# How a nanobody meets a PadR family regulator, side chain by side chain

The target, a PadR family transcriptional regulator from Eubacteriales: MKDESKNSALNYIAANLDKMLIPTLLFFLSQKPSHGYELIQKINESELCEVEADPATIYRNLRRMEEDGLVISKWETSQAGPARRAYELTAEGATALQYCAGLVTAKVKKLQTFLDQYNSGG

The starting nanobody, with both chains numbered sequentially rather than by an antibody scheme: EVKLVESGGGLVQPGGSLRLSCAASGFTFTYYLMAWYRQTPGKQRDLVADILSDGNDEYGDSVKGRFTISRDNTKNTVYLQMNSLKPEDTAVYYCTAFNLKPGSPREFYESWGQGTQVTVSS

In silico complex, binder last:
């Protein structure tokens, strides 16, 4: 993956961190390859994501992640038949997950600073 | 059975316009994200545009502002209006359908048409 493409992917992740969707997708794929249906179920059963996942949102994020080299998908098709994709994390995706963990750590530290000041003022 | 038939490709001069159409059958159209991808020989297929049943659309960076995706849910047809065409737009254009029906046994299945050639050349 080119340096410019990698920087763009990381910038996109940082700009969209609030919902925790991309970090959660990367995390579940770091555990094992998964289909989109399984990822929806895991996200909605977890307490990691700020919003319920819907198929369109998951599809568009997985597609962007694949365009950015963070995941790959495998599917088989007859020449015109439908196929189901399984997604796998790439080495670049694992690096992006580490980046996500760093961003979350920084956010947790900032939130803890607020709580410490609030509790001290009381 | 999902069937996607592209039409409207052809030879056009730089700066010209073309309108691609994709007739869809064999599925409930409004449960599907419809998209156009393109491929040049020896390269990966690239997203051109996608569109949800409510009209929400997204574009690849190289075509933003020049191409418009639309769909007619009553005719089960998706369109790609291509304006200000450039030689780098030369490719085989594929219509795709992505199943977003929650709980469907074919949820996240993806279907592809056979493609239509667009050639932009002086």
């Amino acid at each position: 993956m080119k340096d410019e493409s990698k920087n763009s992917a990381l910038n996109y992740i940082a700009a969209n961190l609030d919902k925790m969707l991309i970090p959660t997708l990367l995390f579940f794929l770091s555990q094992k390859p998964s289909h989109g249906y399984e990822l929806i179920q895991k996200i909605n059963e977890s307490e990691l994501c700020e919003v319920e996942a819907d198929p369109a949102t998951i599809y568009r994020n997985l597609r962007r992640m694949e365009e950015d080299g963070l995941v790959i998908s495998k599917w088989e098709t007859s020449q015109a038949g439908p196929a189901r994709r399984a997604y796998e994390l790439t080495a670049e995706g694992a690096t992006a997950l580490q980046y996500c963990a760093g961003l979350v750590t920084a956010k947790v530290k900032k939130l803890q600073t607020f709580l410490d000041q609030y509790n001290s003022g009381g | 059975e999902v069937k996607l038939v592209e039409s409207g490709g052809g030879l056009v001069q730089p700066g010209g316009s073309l309108r691609l159409s994709c007739a869809a059958s064999g599925f409930t159209f409004t449960y599907y994200l419809m998209a156009w991808y393109r491929q040049t020989p020896g390269k990966q297929r690239d997203l051109v545009a996608d569109i949800l049943s409510d009209g929400n659309d997204e574009y690849g960076d190289s075509v933003k502002g020049r191409f418009t995706i639309s769909r007619d849910n009553t005719k089960n047809t998706v369109y790609l209006q291509m304006n200000s065409l450039k030689p780098e737009d030369t490719a085989v254009y594929y219509c795709t359908a992505f199943n977003l029906k929650p709980g469907s046994p074919r949820e996240f299945y993806e279907s592809w048409g056979q493609g239509t050639q667009v050639t932009v050349s002086s």

The site combined a helical surface with nearby strands and a loop. On the helices, target R60 and R63 offered positive charge to D50 and E58 of the binder's CDR2. Target Y59 lay against binder L33 and F98, while target G36, I40, P55 and I58 formed a nonpolar patch around F108 of CDR3. The end of CDR3 ran alongside the target's stretch from P82 to R85, with target W75 close by.

All the structures and binding effects described here were computed, not measured. Each variant carried one or more swaps and was compared with the template, meaning the best design up to that point.

## CDR3 and CDR2 against the helices

P102T + E107L made the nanobody more likely to bind, by the model. Binder P102 had made no lasting contact, and E107 had only grazed target Y37, I40 and P55. Both new side chains rested against target P55, and the backbones of binder L107 and P105 gained hydrogen bonds to target R84. Leucine plausibly suited this nonpolar surface better than a charged glutamate, though either swap could have supplied the gain. This variant became the template.

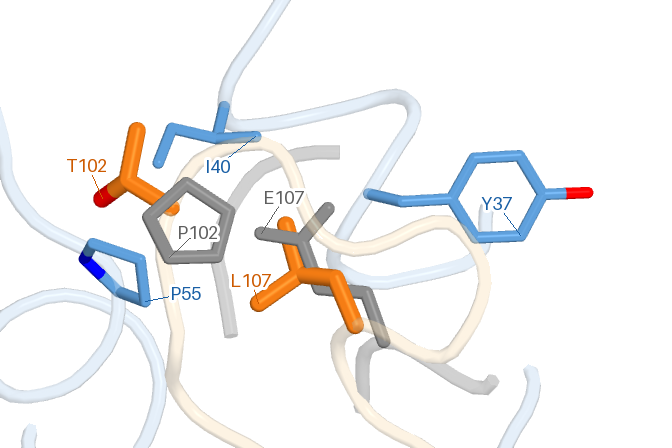
P102T and E107L near target Y37, I40 and P55, with old side chains in gray, new ones in orange and target residues in blue. In every panel, a dashed line is a polar contact in that particular model; a bond that most other predictions lack is treated as absent in the text.

F108Y + S111R was predicted to diminish binding sharply. Binder F108 had nestled among target G36, Y37, I40, P55 and I58, whereas S111 had merely brushed target P82. The variant could not be placed reliably on the target. Tyrosine's hydroxyl may have been costly to bury in a nonpolar patch, but the new arginine could also have interfered. Neither swap was kept.

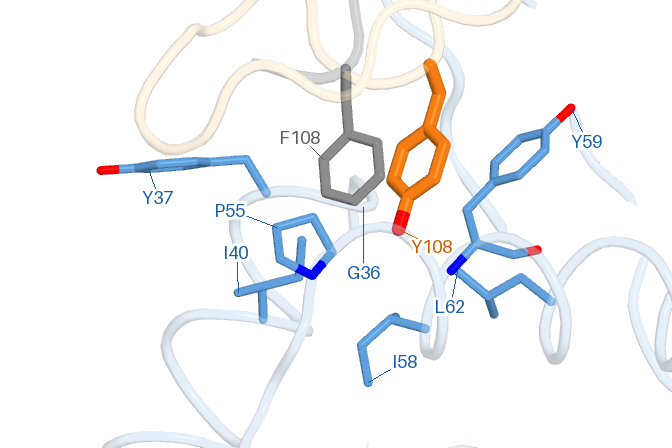
F108Y among target G36, Y37, I40, P55, I58, Y59 and L62.

With E58D, the design was less likely to bind, by the model. Binder E58 had lain along target R60 and formed salt bridges with both R60 and R63. Aspartate kept only the bridge to R63. The two acids carry the same charge, but aspartate is shorter by a methylene group, which suggests that reach mattered here. The template retained E58.

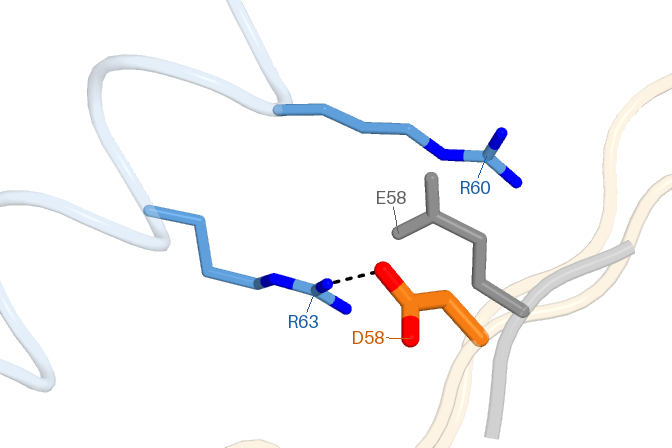
E58D beside target R60 and R63.

## Around target Y59 and the nonpolar patch

F98V was predicted to boost binding. Like the phenylalanine before it, valine sat against target Y59, but the contacts around it changed. Binder E110 now leaned on Y59 and hydrogen-bonded to it, while binder Y37 lost its own hydrogen bond to that tyrosine. The backbone bond from binder L107 to target R84 also disappeared. The smaller side chain may have left room for E110 to settle against Y59. V98 was carried into the template.

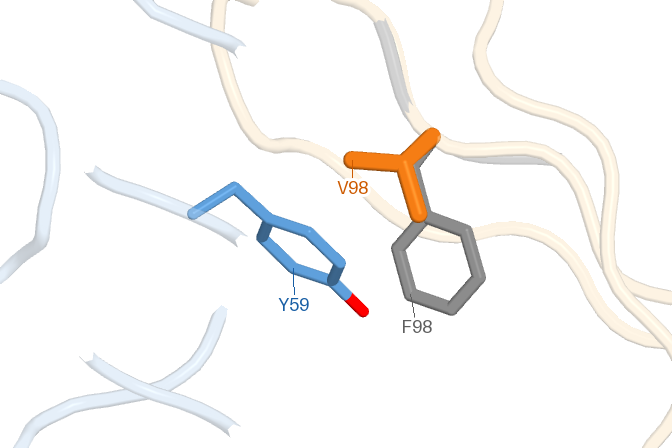
F98V next to target Y59.

L100Y + F108I left the nanobody far less likely to bind, by the model, and was dropped. In the template, L100 had covered target P55 and A56, and F108 had met target G36, Y37, P55 and I58. No dependable arrangement emerged for the variant. A bulkier residue at 100 could have crowded the helix, and a branched isoleucine at 108 could have fitted the ring's space poorly, but the two effects could not be separated.

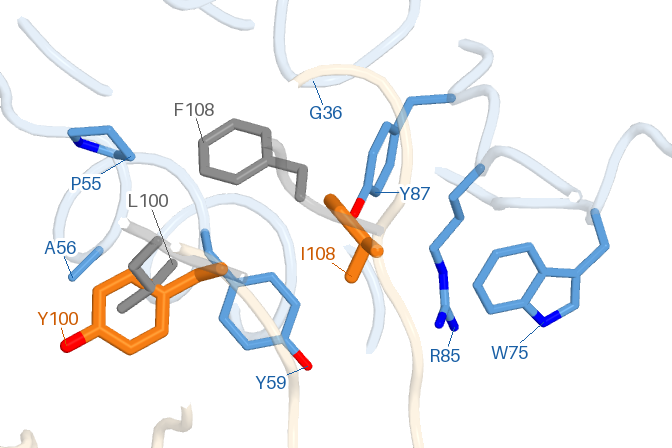
L100Y and F108I with target residues including G36, P55, A56 and Y59.

For E58W + E110M, the prediction was diminished binding. Tryptophan at 58 gave up the salt bridges to target R60 and R63 and only skimmed those residues and target E67. Methionine at 110 kept the contact with target W75 and the backbone hydrogen bond to target A83, but lost the hydrogen bond to Y59 and the salt bridge to R85. Binder L107 and F108 picked up contacts with target I40 and L62, respectively. That extra packing apparently could not repay the removal of acids facing arginines, and the template stood.

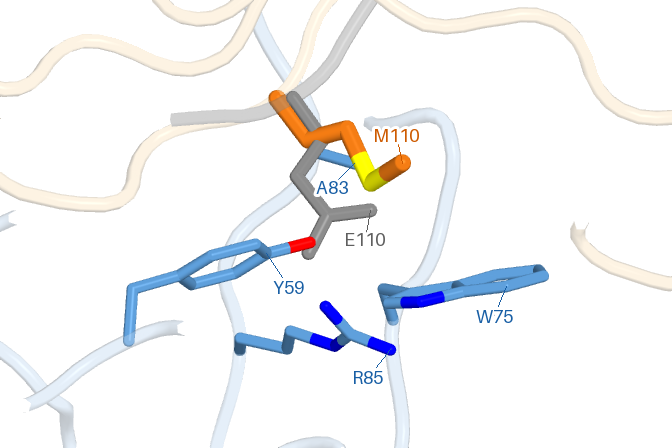
E110M with target Y59, W75, A83 and R85.

V98I + F108V was predicted to diminish binding greatly, so neither swap went forward. Binder V98 had touched target Y59 and F108 had occupied the nonpolar patch, but the variant gave no trustworthy complex to compare. Valine may have been too short to span target G36, P55 and I58, although the added bulk at 98 could have contributed too.

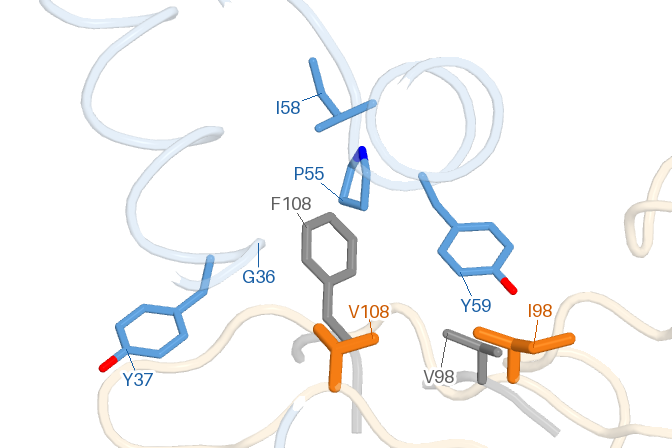
V98I and F108V near target G36, Y37, P55, I58 and Y59.

F108M on its own left the design about as likely to bind, by the model. Methionine kept the contact with target G36 and exchanged target Y37, P55 and I58 for I40 and Y59. Binder L107 also reached target I40, while binder E110 lost its hold on Y59. A long, flexible, nonpolar side chain thus seemed able to stand in for the aromatic ring. With no clear gain, the template kept F108.

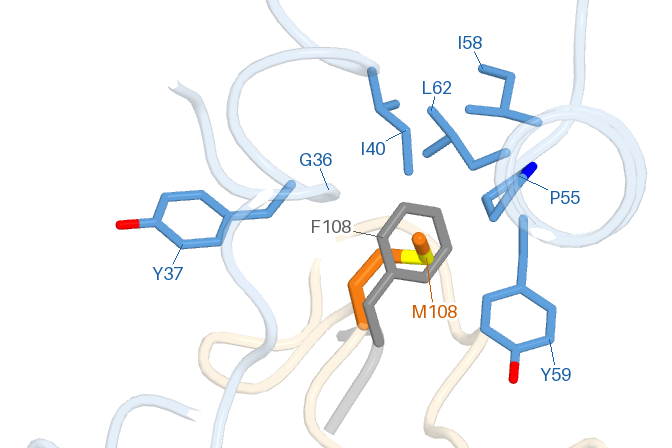
F108M among target G36, Y37, I40, P55, I58, Y59 and L62.

## From target A56 across to the P82 loop

L52Q made little difference to predicted binding and was not adopted. Glutamine lay against target A56 and R60 just as leucine had, which suggests that this position could accept a polar end. In CDR3, gains and losses appeared to balance. Binder L107 moved from target P55 to G36, and F108 gained contact with target L62 and a backbone hydrogen bond to target R85. Meanwhile, binder Y109 and E110 lost their packing against target R84 and Y59, respectively.

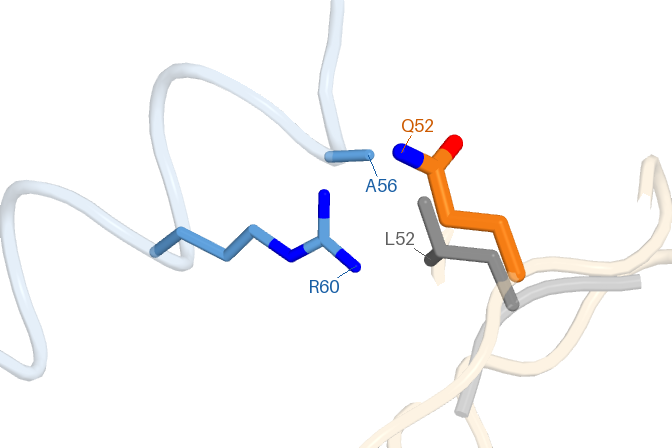
L52Q beside target A56 and R60.

With P105F + Y109H, the nanobody was more likely to bind, by the model. Proline at 105 had made no consistent contact, whereas phenylalanine lay against target P82 and R84. Binder Y109 had previously covered those residues, and its replacement histidine met target W75 instead. Elsewhere, binder L100 gained target Y59, T102 gained target Y37, and L107 traded target P55 for G36, while E110 stopped packing against target W75 and R85. The pair may have spread CDR3 more effectively over the site, though neither swap was tested alone. Both entered the template.

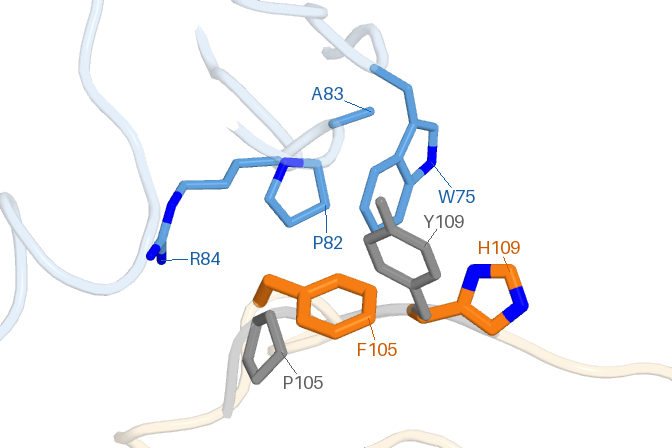
P105F and Y109H near target W75, P82, A83 and R84, with the old binder laid onto the new pose.

D57G + F108E was predicted to diminish binding by a wide margin. Position 57 made only glancing contact with target R60, before and after. Binder F108, however, had been surrounded by target G36, P55, I58, Y59, L62 and Y87, and glutamate left all of them, just grazing target P82. The nanobody changed position, and its T102 and F105 lost their contacts. The cost of burying a charge is a likely explanation, although glycine could also have loosened CDR2. The variant was set aside.

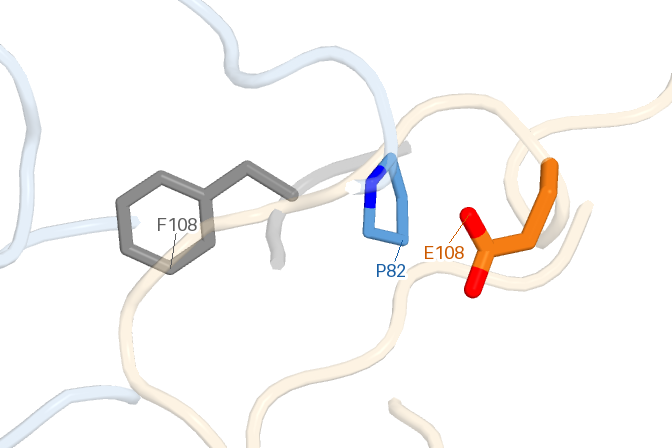
F108E and target P82, with the old binder laid onto the new pose.

After L52I, the design was about as likely to bind as before, by the model. Isoleucine stayed against target A56 but lost leucine's contact with target R60. Together with the glutamine result, this suggested some tolerance at position 52. Leucine remained in the template.

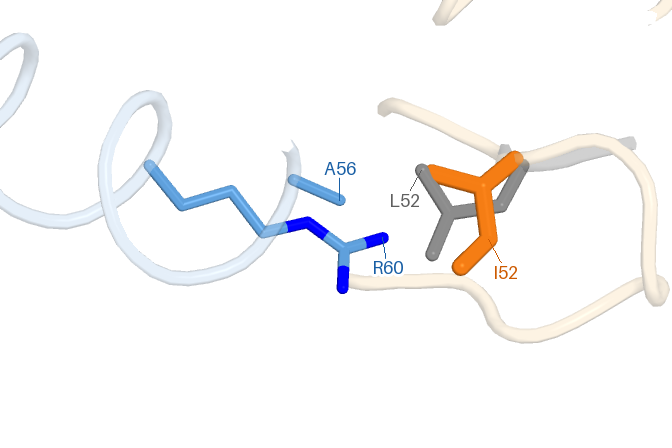
L52I beside target A56 and R60.

## The middle of CDR3 and the target's arginine pair

L107E + F108Y made binding less likely, by the model, and was not kept. Binder L107 had rested on target G36 and Y37, while glutamate made only faint contact with target W75 and R85. Tyrosine at 108 held no stable contact, and binder F105 lost target R84. Both swaps added polarity where nonpolar side chains had been seated, which may explain why this part of the loop disengaged.

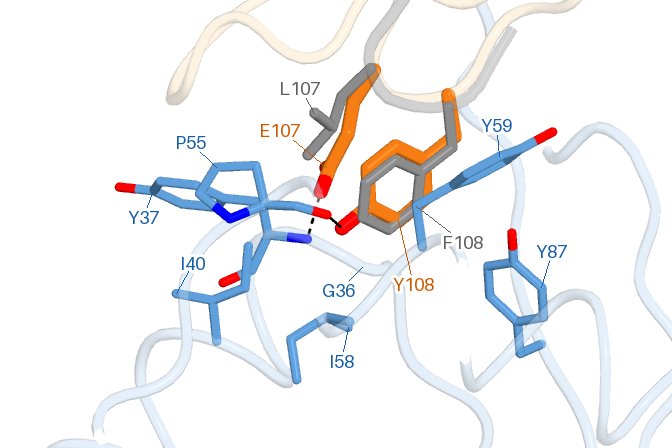
L107E and F108Y with target residues including G36, Y37, P55, I58 and Y87.

D50Y + L107I was predicted to diminish binding steeply, leaving the template unchanged. Binder D50 had formed salt bridges with target R60 and R63, and L107 had covered target G36 and Y37. The model found no convincing placement for the variant. Replacing a small acid with a large neutral ring seems the more disruptive change, but this pair alone could not establish that.

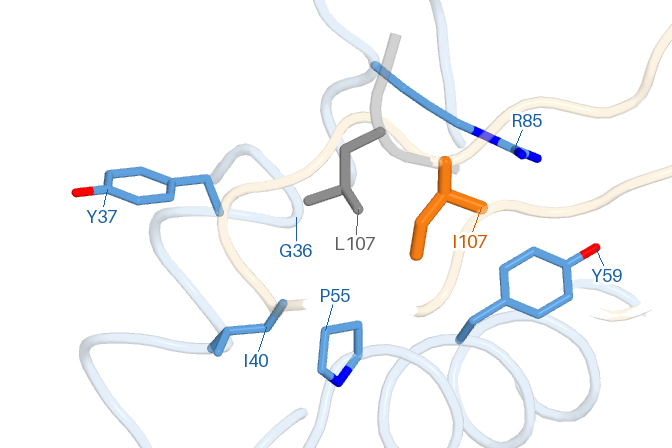
L107I near target residues including G36, Y37, I40 and P55, with the variant laid onto the earlier design's pose.

F105R + L107F left predicted binding essentially level. Arginine at 105 kept the contact with target P82 but not R84. Phenylalanine at 107 stayed on target Y37 and reached I40 and P55 in place of G36. Next door, binder F108 gained packing against target R85 and lost L62. Position 107 appeared to have room for a larger nonpolar group, though opposing effects of the two swaps might have cancelled. Neither was carried forward.

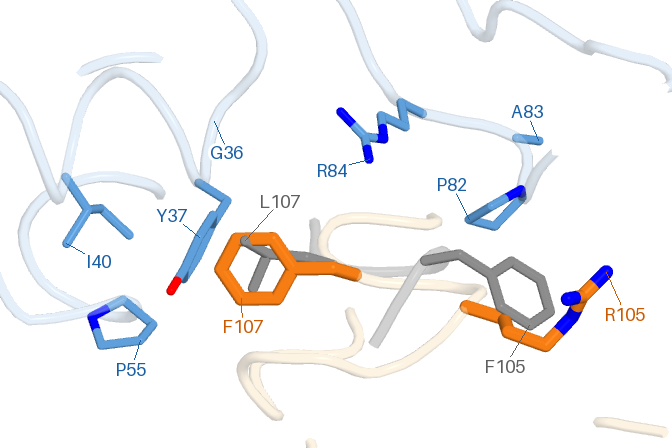
F105R and L107F with target G36, Y37, I40, P55, P82, A83 and R84.

The E58Y + F108V variant was less likely to bind, by the model. Tyrosine at 58 still lay along target R60 but could not form the salt bridge, and valine at 108 had no persistent contact. The nanobody settled differently, gaining a salt bridge from its D61 to target R64 and backbone hydrogen bonds from its G103 and S104 to target Y37 and R85. These apparently did not offset the losses, which also included binder L100 on target P55, T102 on target Y37 and F105 on target P82. The template was retained.

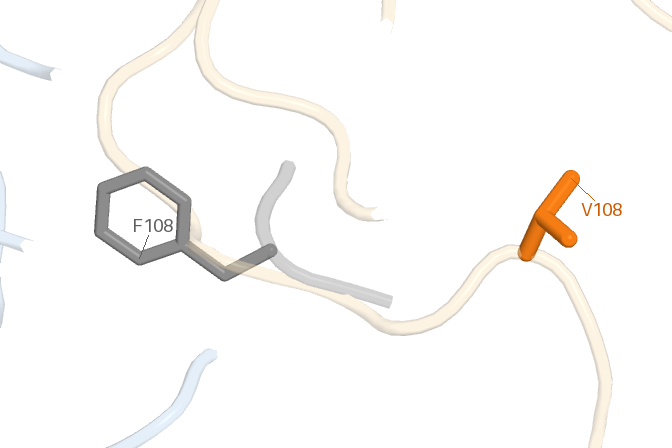
F108V with the old binder laid onto the new pose and no target residue close enough to be drawn.

D50Q was predicted to diminish binding severely and was discarded. Aspartate had paired with target R60 and R63, and with glutamine the nanobody could no longer be positioned with confidence. Because this swap came alone, it showed how much the prediction depended on position 50. Glutamine can form hydrogen bonds but is neutral and longer, so lost charge, added size or both may have been responsible. The same reading fits the earlier tyrosine at this position.

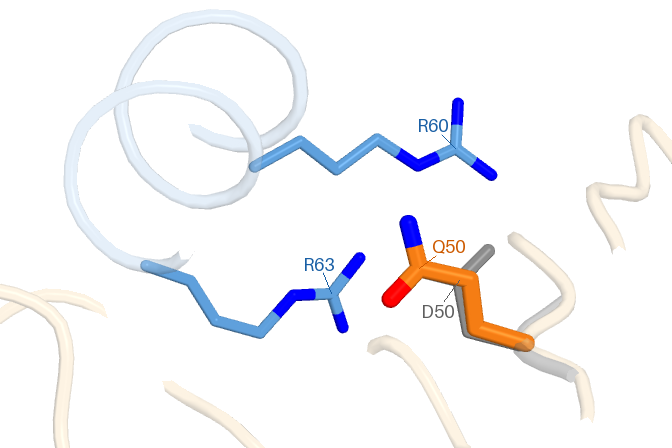
D50Q beside target R60 and R63, with the variant laid onto the earlier design's pose.

## The interface as a whole

The best design of the series carried F98V + P102T + P105F + E107L + Y109H: EVKLVESGGGLVQPGGSLRLSCAASGFTFTYYLMAWYRQTPGKQRDLVADILSDGNDEYGDSVKGRFTISRDNTKNTVYLQMNSLKPEDTAVYYCTAVNLKTGSFRLFHESWGQGTQVTVSS

By the model, it was far more likely to bind than the starting nanobody, and its interface was predicted with moderate confidence. All the retained swaps lay in CDR3.

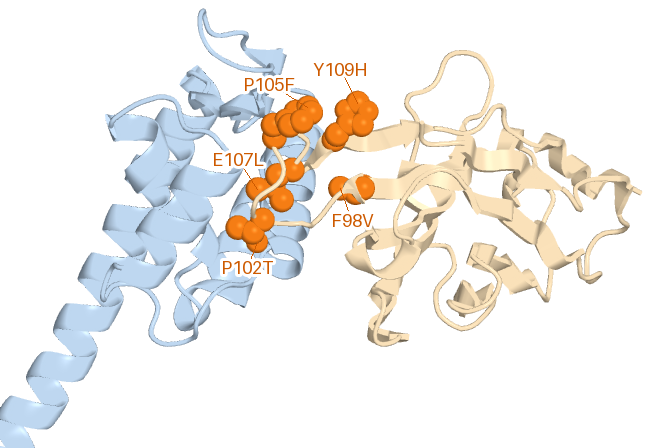
The whole final complex, with the target in pale blue, the binder in pale orange and side chains that differ from the start as orange spheres.

## What this target asked of a binder

The predictions favored acids opposite target R60 and R63: aspartate at binder position 50 and the longer glutamate at 58. Single swaps argued against a neutral amide at the first and a shorter acid at the second. Binder E110, which engaged target Y59 and R85, also looked worth keeping, though it was only replaced as part of a pair.

At the nonpolar patch, the predictions favored phenylalanine at binder position 108, with methionine about equal. Every variant with tyrosine, isoleucine, valine or glutamate there fared worse, although each also carried a second swap. Against target Y59, a small valine at binder position 98 was preferred to phenylalanine. Binder T102 with L107 was favored near the helices, as was F105 with H109 against target P82, R84 and W75. Binder position 52 accepted leucine, isoleucine or glutamine.

Overall, the predictions favored a binder that met the target's arginines with acids of suitable length and filled the nonpolar patch with a large hydrophobic side chain, while avoiding charge, hydroxyl groups and short branched residues at that patch's center.